# A nanobody at the acidic loop of a cupin domain protein

A phenylalanine set among aspartates and glutamates marks this site on a cupin domain protein from Planctomycetia. Its loop and the neighbouring strands offer a nanobody both greasy and charged surfaces.

Target sequence: MQQNLFGNIPSSLPDELIETLASGDKVRVERIVSQGHHSAEDFWYDQEEAEWVLLLKGNARLVFQDPAEAVELQPGDYVLIAAHRKHRVDWTAPDTQTIWLAVFFRESTDD

Starting nanobody: EVQLVESGGGVVQPGGSLRLSCVASRIDYRLYLVAWYRQTPGNQRDWLATIAYDGSTEYADSVKGRFTVSRDNAKNTVYLQMNSLRPEDTALYYCRDERAGYWGQGTLVTVSS

Computed backbone of the complex, before any changes:
């Protein structure tokens, strides 16, 4: 049965909606829905997994370290976040739903 | 720096039950993807179960039906409910943040008469 990433979203989101869409040994695909949610000011993600993330609807800003960078995202934009690249969600639009498709994966190490 | 902290280990008789808990050392660190492992002396850590943020779970065959992983996202806490414990379940139990790679220090479970 087909599914739609824009469907079945509650009208109220006290916390981000995070839903596993698919998973395998080295990969996880999630839908994330934000509405004004953002990272704590001094908190930075540092992940073993690489993350490919696509913004499908809404607007957001990601902030990175090493090197420092801010990225404004609009629908259709995607970012590949390398493993251990420190980042945070600085802002998501508060008056609309921001819908993300995130793919987390282990980078290949053929050594 | 984030550490995971396990609790709830102890001594229990065969057939007994224990509930382990896993939290992050930082209150603002959200546990997204957490797994439980155990280790006996001289062996590698064995994977037991994984739970995702939305509550979806996977279990190793060796514990399926006896162990249940769960989470309370409001408390940012992951649990491992262990039932029908056997002497072979005696081990040091760890939780791990599978996304970030952080480990806890472990909590000891001893199943003996």
């Amino acid at each position: 049965m087909q599914q739609n990433l824009f469907g079945n979203i509650p009208s109220s989101l006290p916390d981000e909606l995070i839903e596993t869409l698919a998973s395998g040994d080295k990969v996880r695909v999630e839908r994330i829905v934000s509405q004004g949610h953002h990272s704590a000011e001094d908190f930075w993600y540092d992940q073993e997994e690489a993350e490919w993330v696509l913004l499908l609807k809404g607007n957001a800003r990601l902030v990175f370290q090493d090197p420092a960078e801010a990225v404004e995202l609009q629908p259709g934009d995607y970012v590949l976040i390398a493993a251990h690249r420190k980042h945070r969600v600085d802002w998501t639009a508060p008056d609309t739903q921001t819908i993300w498709l995130a793919v987390f994966f282990r980078e290949s190490t053929d050594d | 720096e984030v550490q995971l902290v396990e609790s709830g280990g102890g001594v229990v008789q065969p057939g007994g039950s224990l509930r382990l808990s896993c939290v992050a050392s930082r209150i603002d660190y959200r546990l997204y993807l957490v797994a439980w492992y155990r280790q006996t002396p001289g062996n590698q850590r064995d994977w037991l179960a994984t739970i995702a943020y939305d509550g979806s779970t996977e279990y190793a065959d060796s514990v399926k039906g006896r162990f249940t992983v769960s989470r309370d996202n409001a408390k940012n806490t992951v649990y491992l409910q262990m039932n029908s414990l056997r002497p072979e379940d005696t081990a040091l139990y760890y939780c791990r943040d599978e996304r970030a790679g952080y480990w806890g220090q472990g909590t000891l479970v001893t199943v003996s008469s």

All structures are computed, and each reported effect rests on a prediction of the interface, not on a measurement. Residues are numbered sequentially along each chain, with no antibody numbering scheme. Each variant is built on the current lead, initially the starting nanobody, and compared with it.

## CDR2 and the target strands

The first variant is Y53L+D54N+R99L. Binder Tyr53 rests on target Ile18, and binder Asp54 lies against target Glu19 while hydrogen bonding to Thr20. In CDR3, Arg99 pairs with target Glu30, contacts Gln47 and Phe104, and bonds backbone to backbone with Glu48, close to the like-charged Arg28. Predicted affinity is much lower, and the variant has no reliable placement. Leucine cannot form a salt bridge, which may matter beside so many acids.

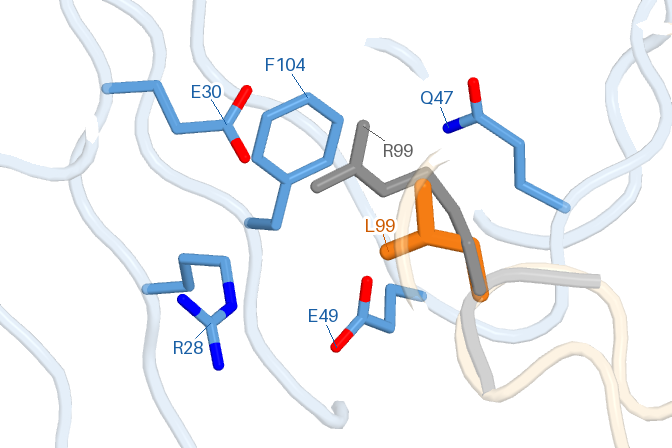
R99L is overlaid on the earlier pose near target Arg28, Glu30 and Phe104, with the old side chain gray, the new one orange and target residues blue. These views use one predicted model apiece and draw its polar contacts as dashes; the description keeps to bonds found in a majority of the models.

Y32I+D54I replaces the CDR1 tyrosine that lies against target Ile18 and Tyr45, along with the aspartate bonded to target Thr20. The modelled interaction gets far weaker, with no dependable pose. Isoleucine offers neither a flat ring nor a hydrogen-bonding side chain, so both positions could suffer.

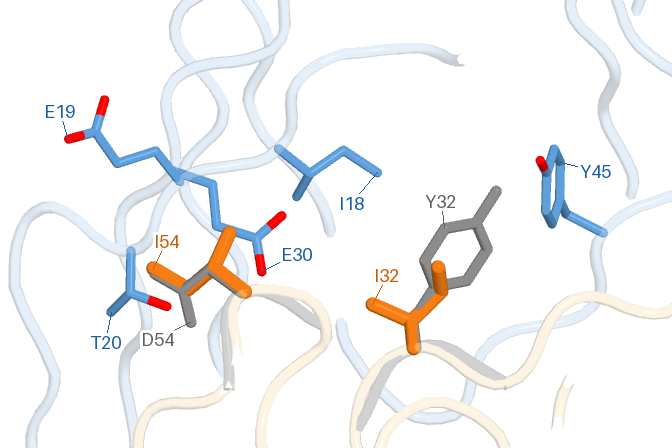
D54I and Y32I are overlaid on the earlier pose beside target Ile18, Thr20 and Tyr45.

In L33P+A52L+S56F, the original Leu33 leans on target Arg28, Ala52 grazes target Thr20 and Arg28, and Ser56 just reaches that threonine. A large fall in predicted affinity follows, and the docking is uncertain. Proline may distort the backbone, or the larger side chains may crowd the target strands.

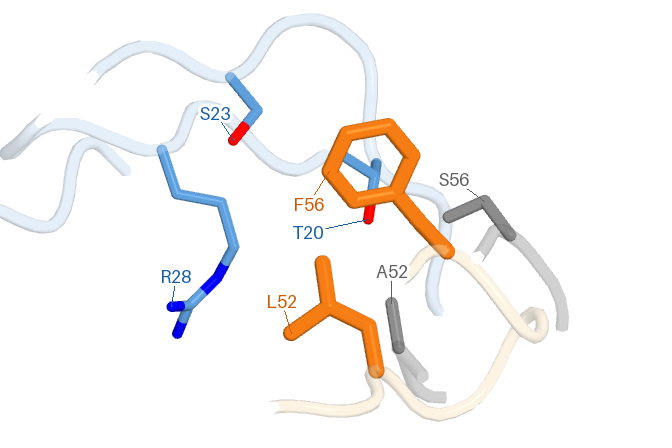
A52L and S56F are shown with target Thr20, Ser23 and Arg28.

Y29K+Y53Q exchanges binder tyrosines that contact target Phe43 and Ile18, respectively. Predicted affinity drops sharply, leaving no trustworthy arrangement. Flexible polar side chains probably cover these hydrophobic residues poorly, although the cost cannot be assigned to either change.

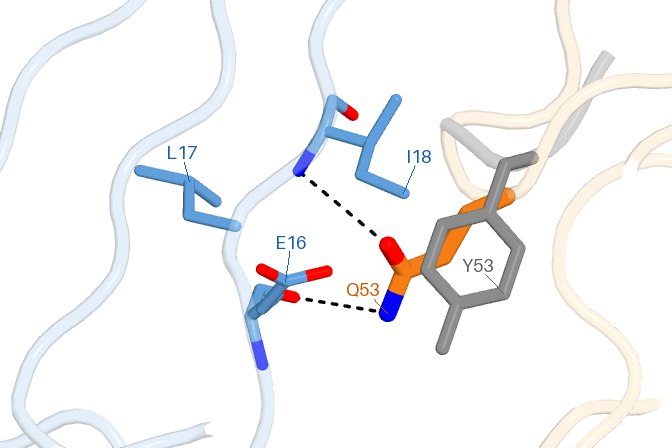
Y53Q is shown near target Glu16, Leu17 and Ile18.

Y32L+D54Y alters the binder ring on target Ile18 and Tyr45 and the acid at target Thr20. The result is a much weaker modelled interaction with no settled pose. Leucine keeps hydrophobicity without the ring, and tyrosine is probably too long to reproduce the aspartate's hydrogen bonds.

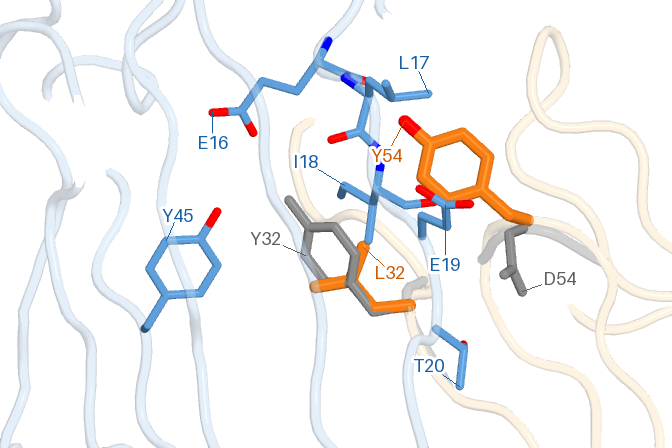
D54Y and Y32L are overlaid on the earlier pose near target Ile18, Thr20 and Tyr45.

## CDR1 and the aromatic loop

D28L+Y53F removes a binder acid close to the like-charged target Asp42 and takes the hydroxyl from the ring on target Ile18. Predicted affinity is far lower, and the binder's position is unresolved. The original contacts do not explain this, since one change should ease repulsion and the other is conservative.

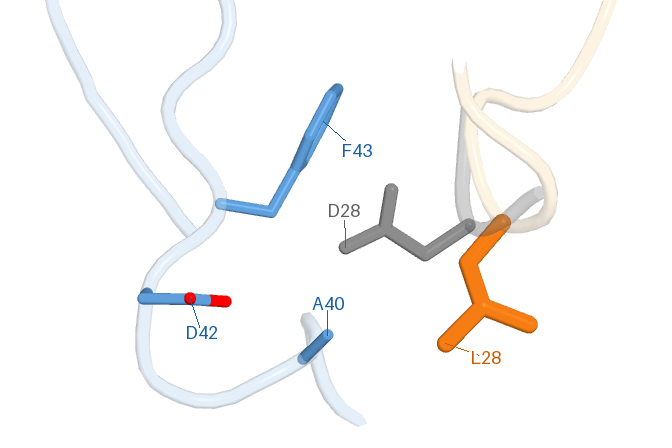
D28L is overlaid on the earlier pose beside target Ala40, Asp42 and Phe43.

R26Y+Y32R replaces binder Arg26, which forms a salt bridge with target Asp42, and Tyr32, which covers target Ile18 and Tyr45. The modelled interaction weakens greatly and no clear pose emerges. The swap plausibly mismatches both sites, withdrawing a positive charge from an acid and placing one on a hydrophobic patch.

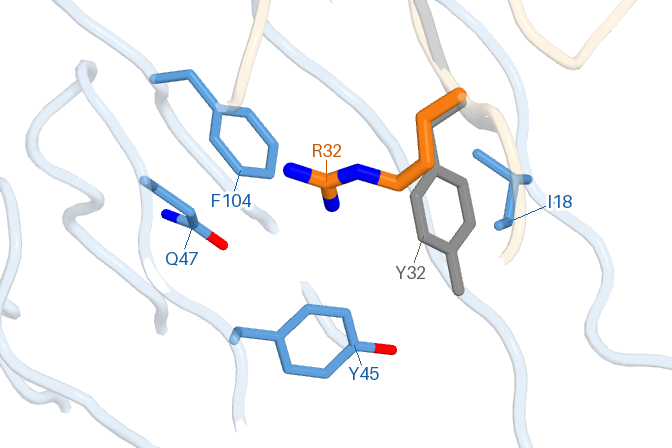
Y32R is overlaid on the earlier pose near target Ile18, Tyr45 and Phe104.

D28T+R30P+E98D involves binder Asp28 near target Asp42, Arg30 with no consistent partner, and Glu98 at the fringe of target Glu48 and Arg106. Here predicted affinity is much lower, without a credible placement. Little favourable contact is at stake, so an altered CDR1 shape from proline is one possible cause.

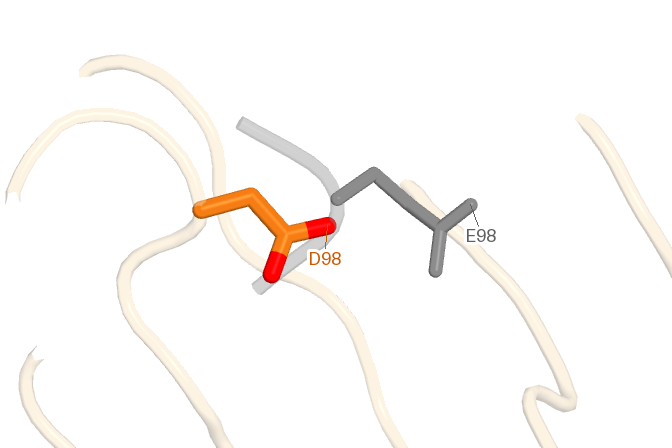
E98D is shown with no target residue close enough to draw.

## CDR3 and the acidic stretch

R26W+A100Q+Y102F changes the arginine paired with target Asp42 and the lightly engaged CDR3 residues Ala100, near target Asp46 to Glu48, and Tyr102, near target Asp46. The modelled interaction becomes far weaker and the pose uncertain. Losing the salt bridge may contribute, as may added bulk at position 100.

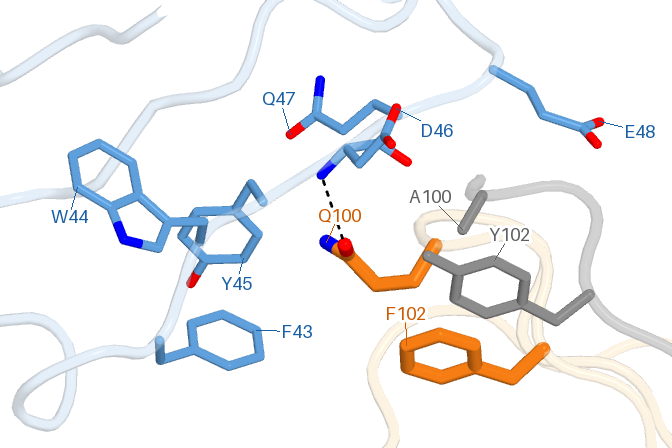
A100Q and Y102F are shown along the target loop from Phe43 to Glu48.

With Y29L+G101R, the binder gives up its tyrosine on target Phe43 and a glycine that skims target Glu48. Predicted affinity falls steeply, and no reliable complex forms in the model. Although arginine complements the loop's charge, CDR3 may need glycine's small size or backbone freedom.

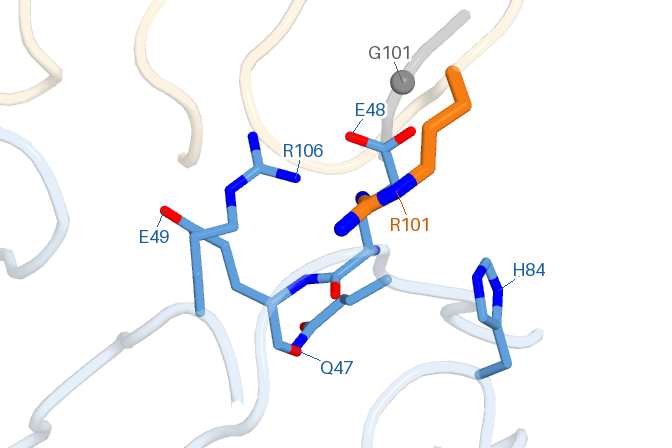
G101R is overlaid on the earlier pose near target Glu48, Glu49 and Arg106.

L33W+D54H+G101H enlarges binder residues that meet target Arg28, Glu19 and Thr20, and, faintly, Glu48. This gives a much weaker modelled interaction and an undefined pose. Rigid rings may be hard to accommodate at these positions, and histidine is unlikely to match the bonding geometry of Asp54.

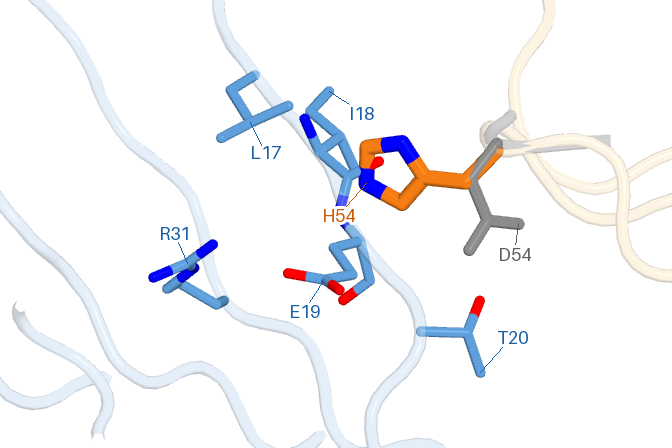
D54H is overlaid on the earlier pose beside target Ile18, Glu19 and Thr20.

R26H+R96H replaces binder arginines that form salt bridges with target Asp42 and Glu48, the latter arginine also lying near target Arg106. Predicted affinity is far lower, with no convincing placement. Histidine is shorter and mostly neutral at physiological pH, so it probably sustains neither pairing.

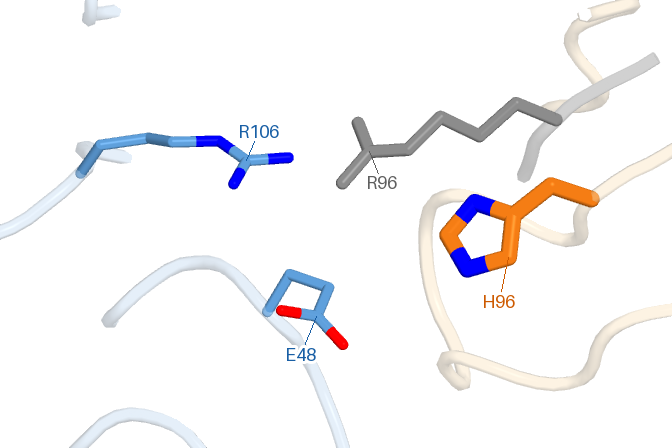
R96H is shown with target Glu48 and Arg106.

## Charged contacts and the rim of the site

D28L+D54Y removes the binder aspartate near target Asp42 and the one bonded to target Thr20. The modelled interaction weakens severely, and the docking is ambiguous. Each change has already appeared in a different unfavourable combination, so neither is isolated, but any relief of repulsion seems insufficient.

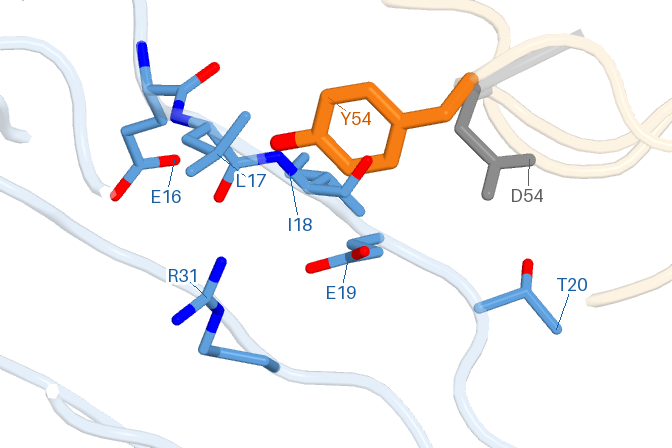
D54Y is overlaid on the earlier pose near target Glu19, Thr20 and Arg31.

R26S+Y32D shortens both the binder's partner for target Asp42 and its ring on target Ile18 and Tyr45. Predicted affinity drops a long way, and no dependable pose remains. The changes make CDR1 more negative against an acidic target and probably leave the hydrophobic patch uncovered.

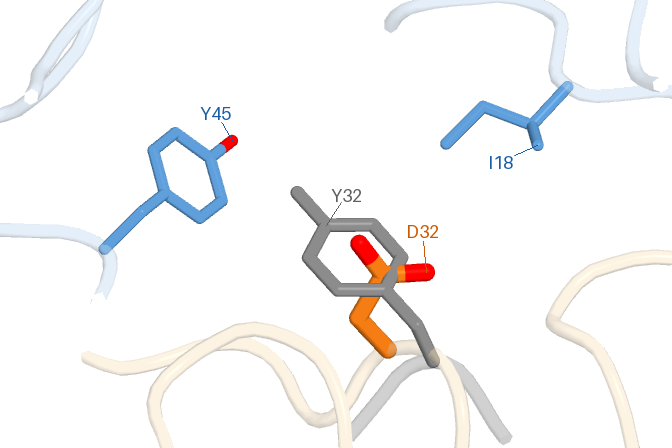
Y32D is shown with target Ile18 and Tyr45.

R26E+A52L+R99S alters the salt bridge to target Asp42, the alanine grazing target Thr20 and Arg28, and the arginine spanning target Glu30, Gln47, Glu48 and Phe104. A far weaker modelled interaction results, without a defined placement. Glutamate would likely repel Asp42, while serine lacks arginine's reach and charge.

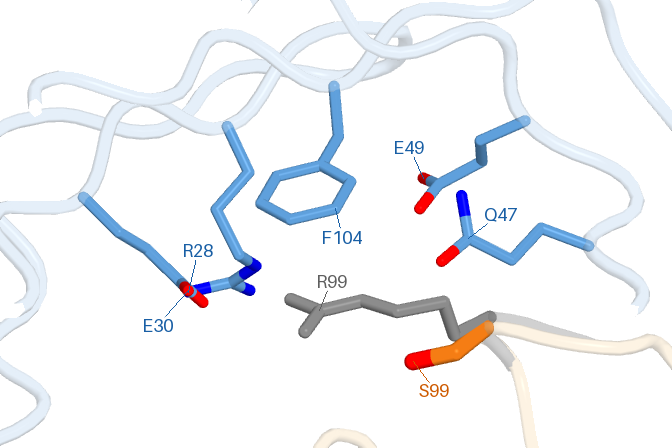
R99S is overlaid on the earlier pose near target Glu30, Gln47 and Phe104.

R26K+Y29A+S56L changes the arginine paired with target Asp42, the tyrosine on target Phe43 and the serine just reaching target Thr20. Predicted affinity is higher, and this variant becomes the current lead. Binder Lys26 keeps the salt bridge, Leu56 settles against Thr20, and Ala29 makes no lasting contact.

The pose shifts, bringing binder Tyr32 onto target Phe43. Binder Arg99 gives up target Glu30 and its backbone bond to Glu48, gaining contact with Tyr45 and a backbone bond to Asp46, while binder Arg96 no longer sits close to target Arg106. Alanine may permit a rearrangement that the larger lysine and leucine at position 29 do not, but the individual contributions are unknown.

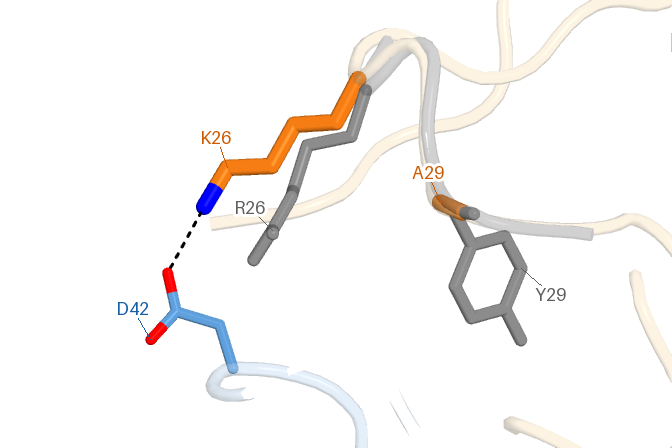
R26K and Y29A are shown with target Asp42, with the old binder laid onto the new pose.

E98Y+R99N is built on this lead, where binder Glu98 only brushes target Asp46 to Glu48. Binder Arg99 now pairs with target Glu51, bonds to Asp46 and Gln47, and lies against Tyr45 and Phe104, still near Arg28. The modelled interaction gets much weaker and the pose becomes unreliable, so the lead stands. Asparagine is probably too short for this network and cannot supply its charge.

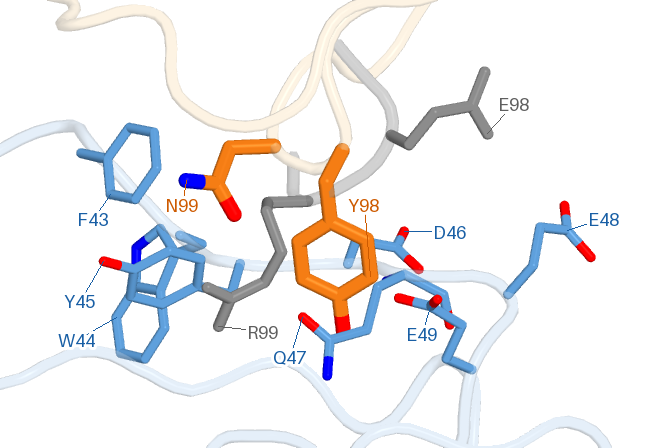
R99N and E98Y are overlaid on the earlier pose along target Phe43 to Glu49.

L33R+L56I replaces binder Leu33, now only glancing target Arg28 and Glu49, and Leu56, which rests on target Thr20. Predicted affinity is much higher, and both changes are kept. Binder Arg33 lies against target Arg28 despite their like charges, while Ile56 makes only slight contact with Thr20. Arginines can stack, and the surrounding acids may offset the repulsion, but these contacts do not clearly explain so large a gain.

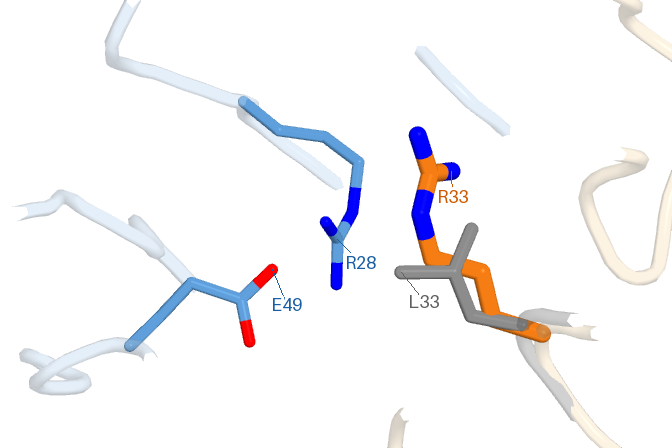
L33R is shown with target Arg28 and Glu49.

## The resulting interface

The best design carries R26K+Y29A+L33R+I56 in place of the original residues, that last position having passed from serine through leucine to isoleucine. Its predicted affinity is far higher than that of the start, though the modelled interface is only moderately certain.

Final nanobody: EVQLVESGGGVVQPGGSLRLSCVASKIDARLYRVAWYRQTPGNQRDWLATIAYDGITEYADSVKGRFTVSRDNAKNTVYLQMNSLRPEDTALYYCRDERAGYWGQGTLVTVSS

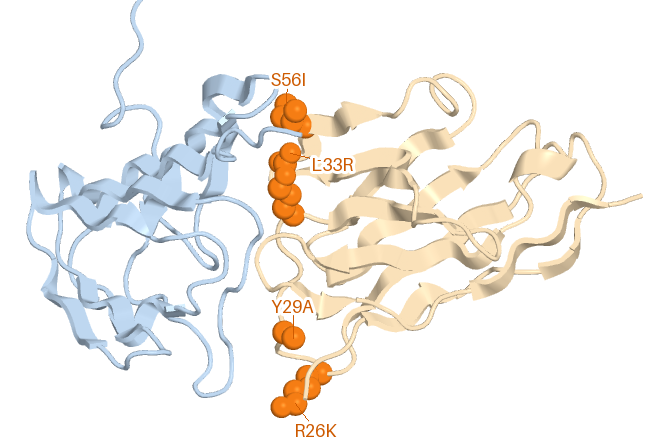
The whole final complex shows the target in pale blue, the binder in pale orange and the side chains that differ from the start as orange spheres.

Because every variant combines changes, the preferences at single positions are inferences. The predictions favor aromatic cover for the target's hydrophobic residues: binder Tyr32 on Ile18, Phe43 and Tyr45, Tyr53 on Ile18, and Ala100 beside Tyr102 on Phe43. At target Thr20 they favor the short hydrogen-bonding Asp54.

The target's acids suit long, positive side chains. Binder Arg30 pairs with target Asp15, Arg96 with Glu48, and Arg99 with Glu51, while the backbones of binder Arg99 and Gly101 bond to target Asp46. The favored combination also has arginine at binder position 33, alanine at 29 and an aliphatic residue at 56. Lysine is tolerated at 26, although its salt bridge is not among the final contacts.

The predictions argue against replacing binder Tyr32, Tyr53 or Asp54, removing positive charge at 26, 96 or 99, introducing proline into CDR1, or adding bulk at Ala52 or Gly101.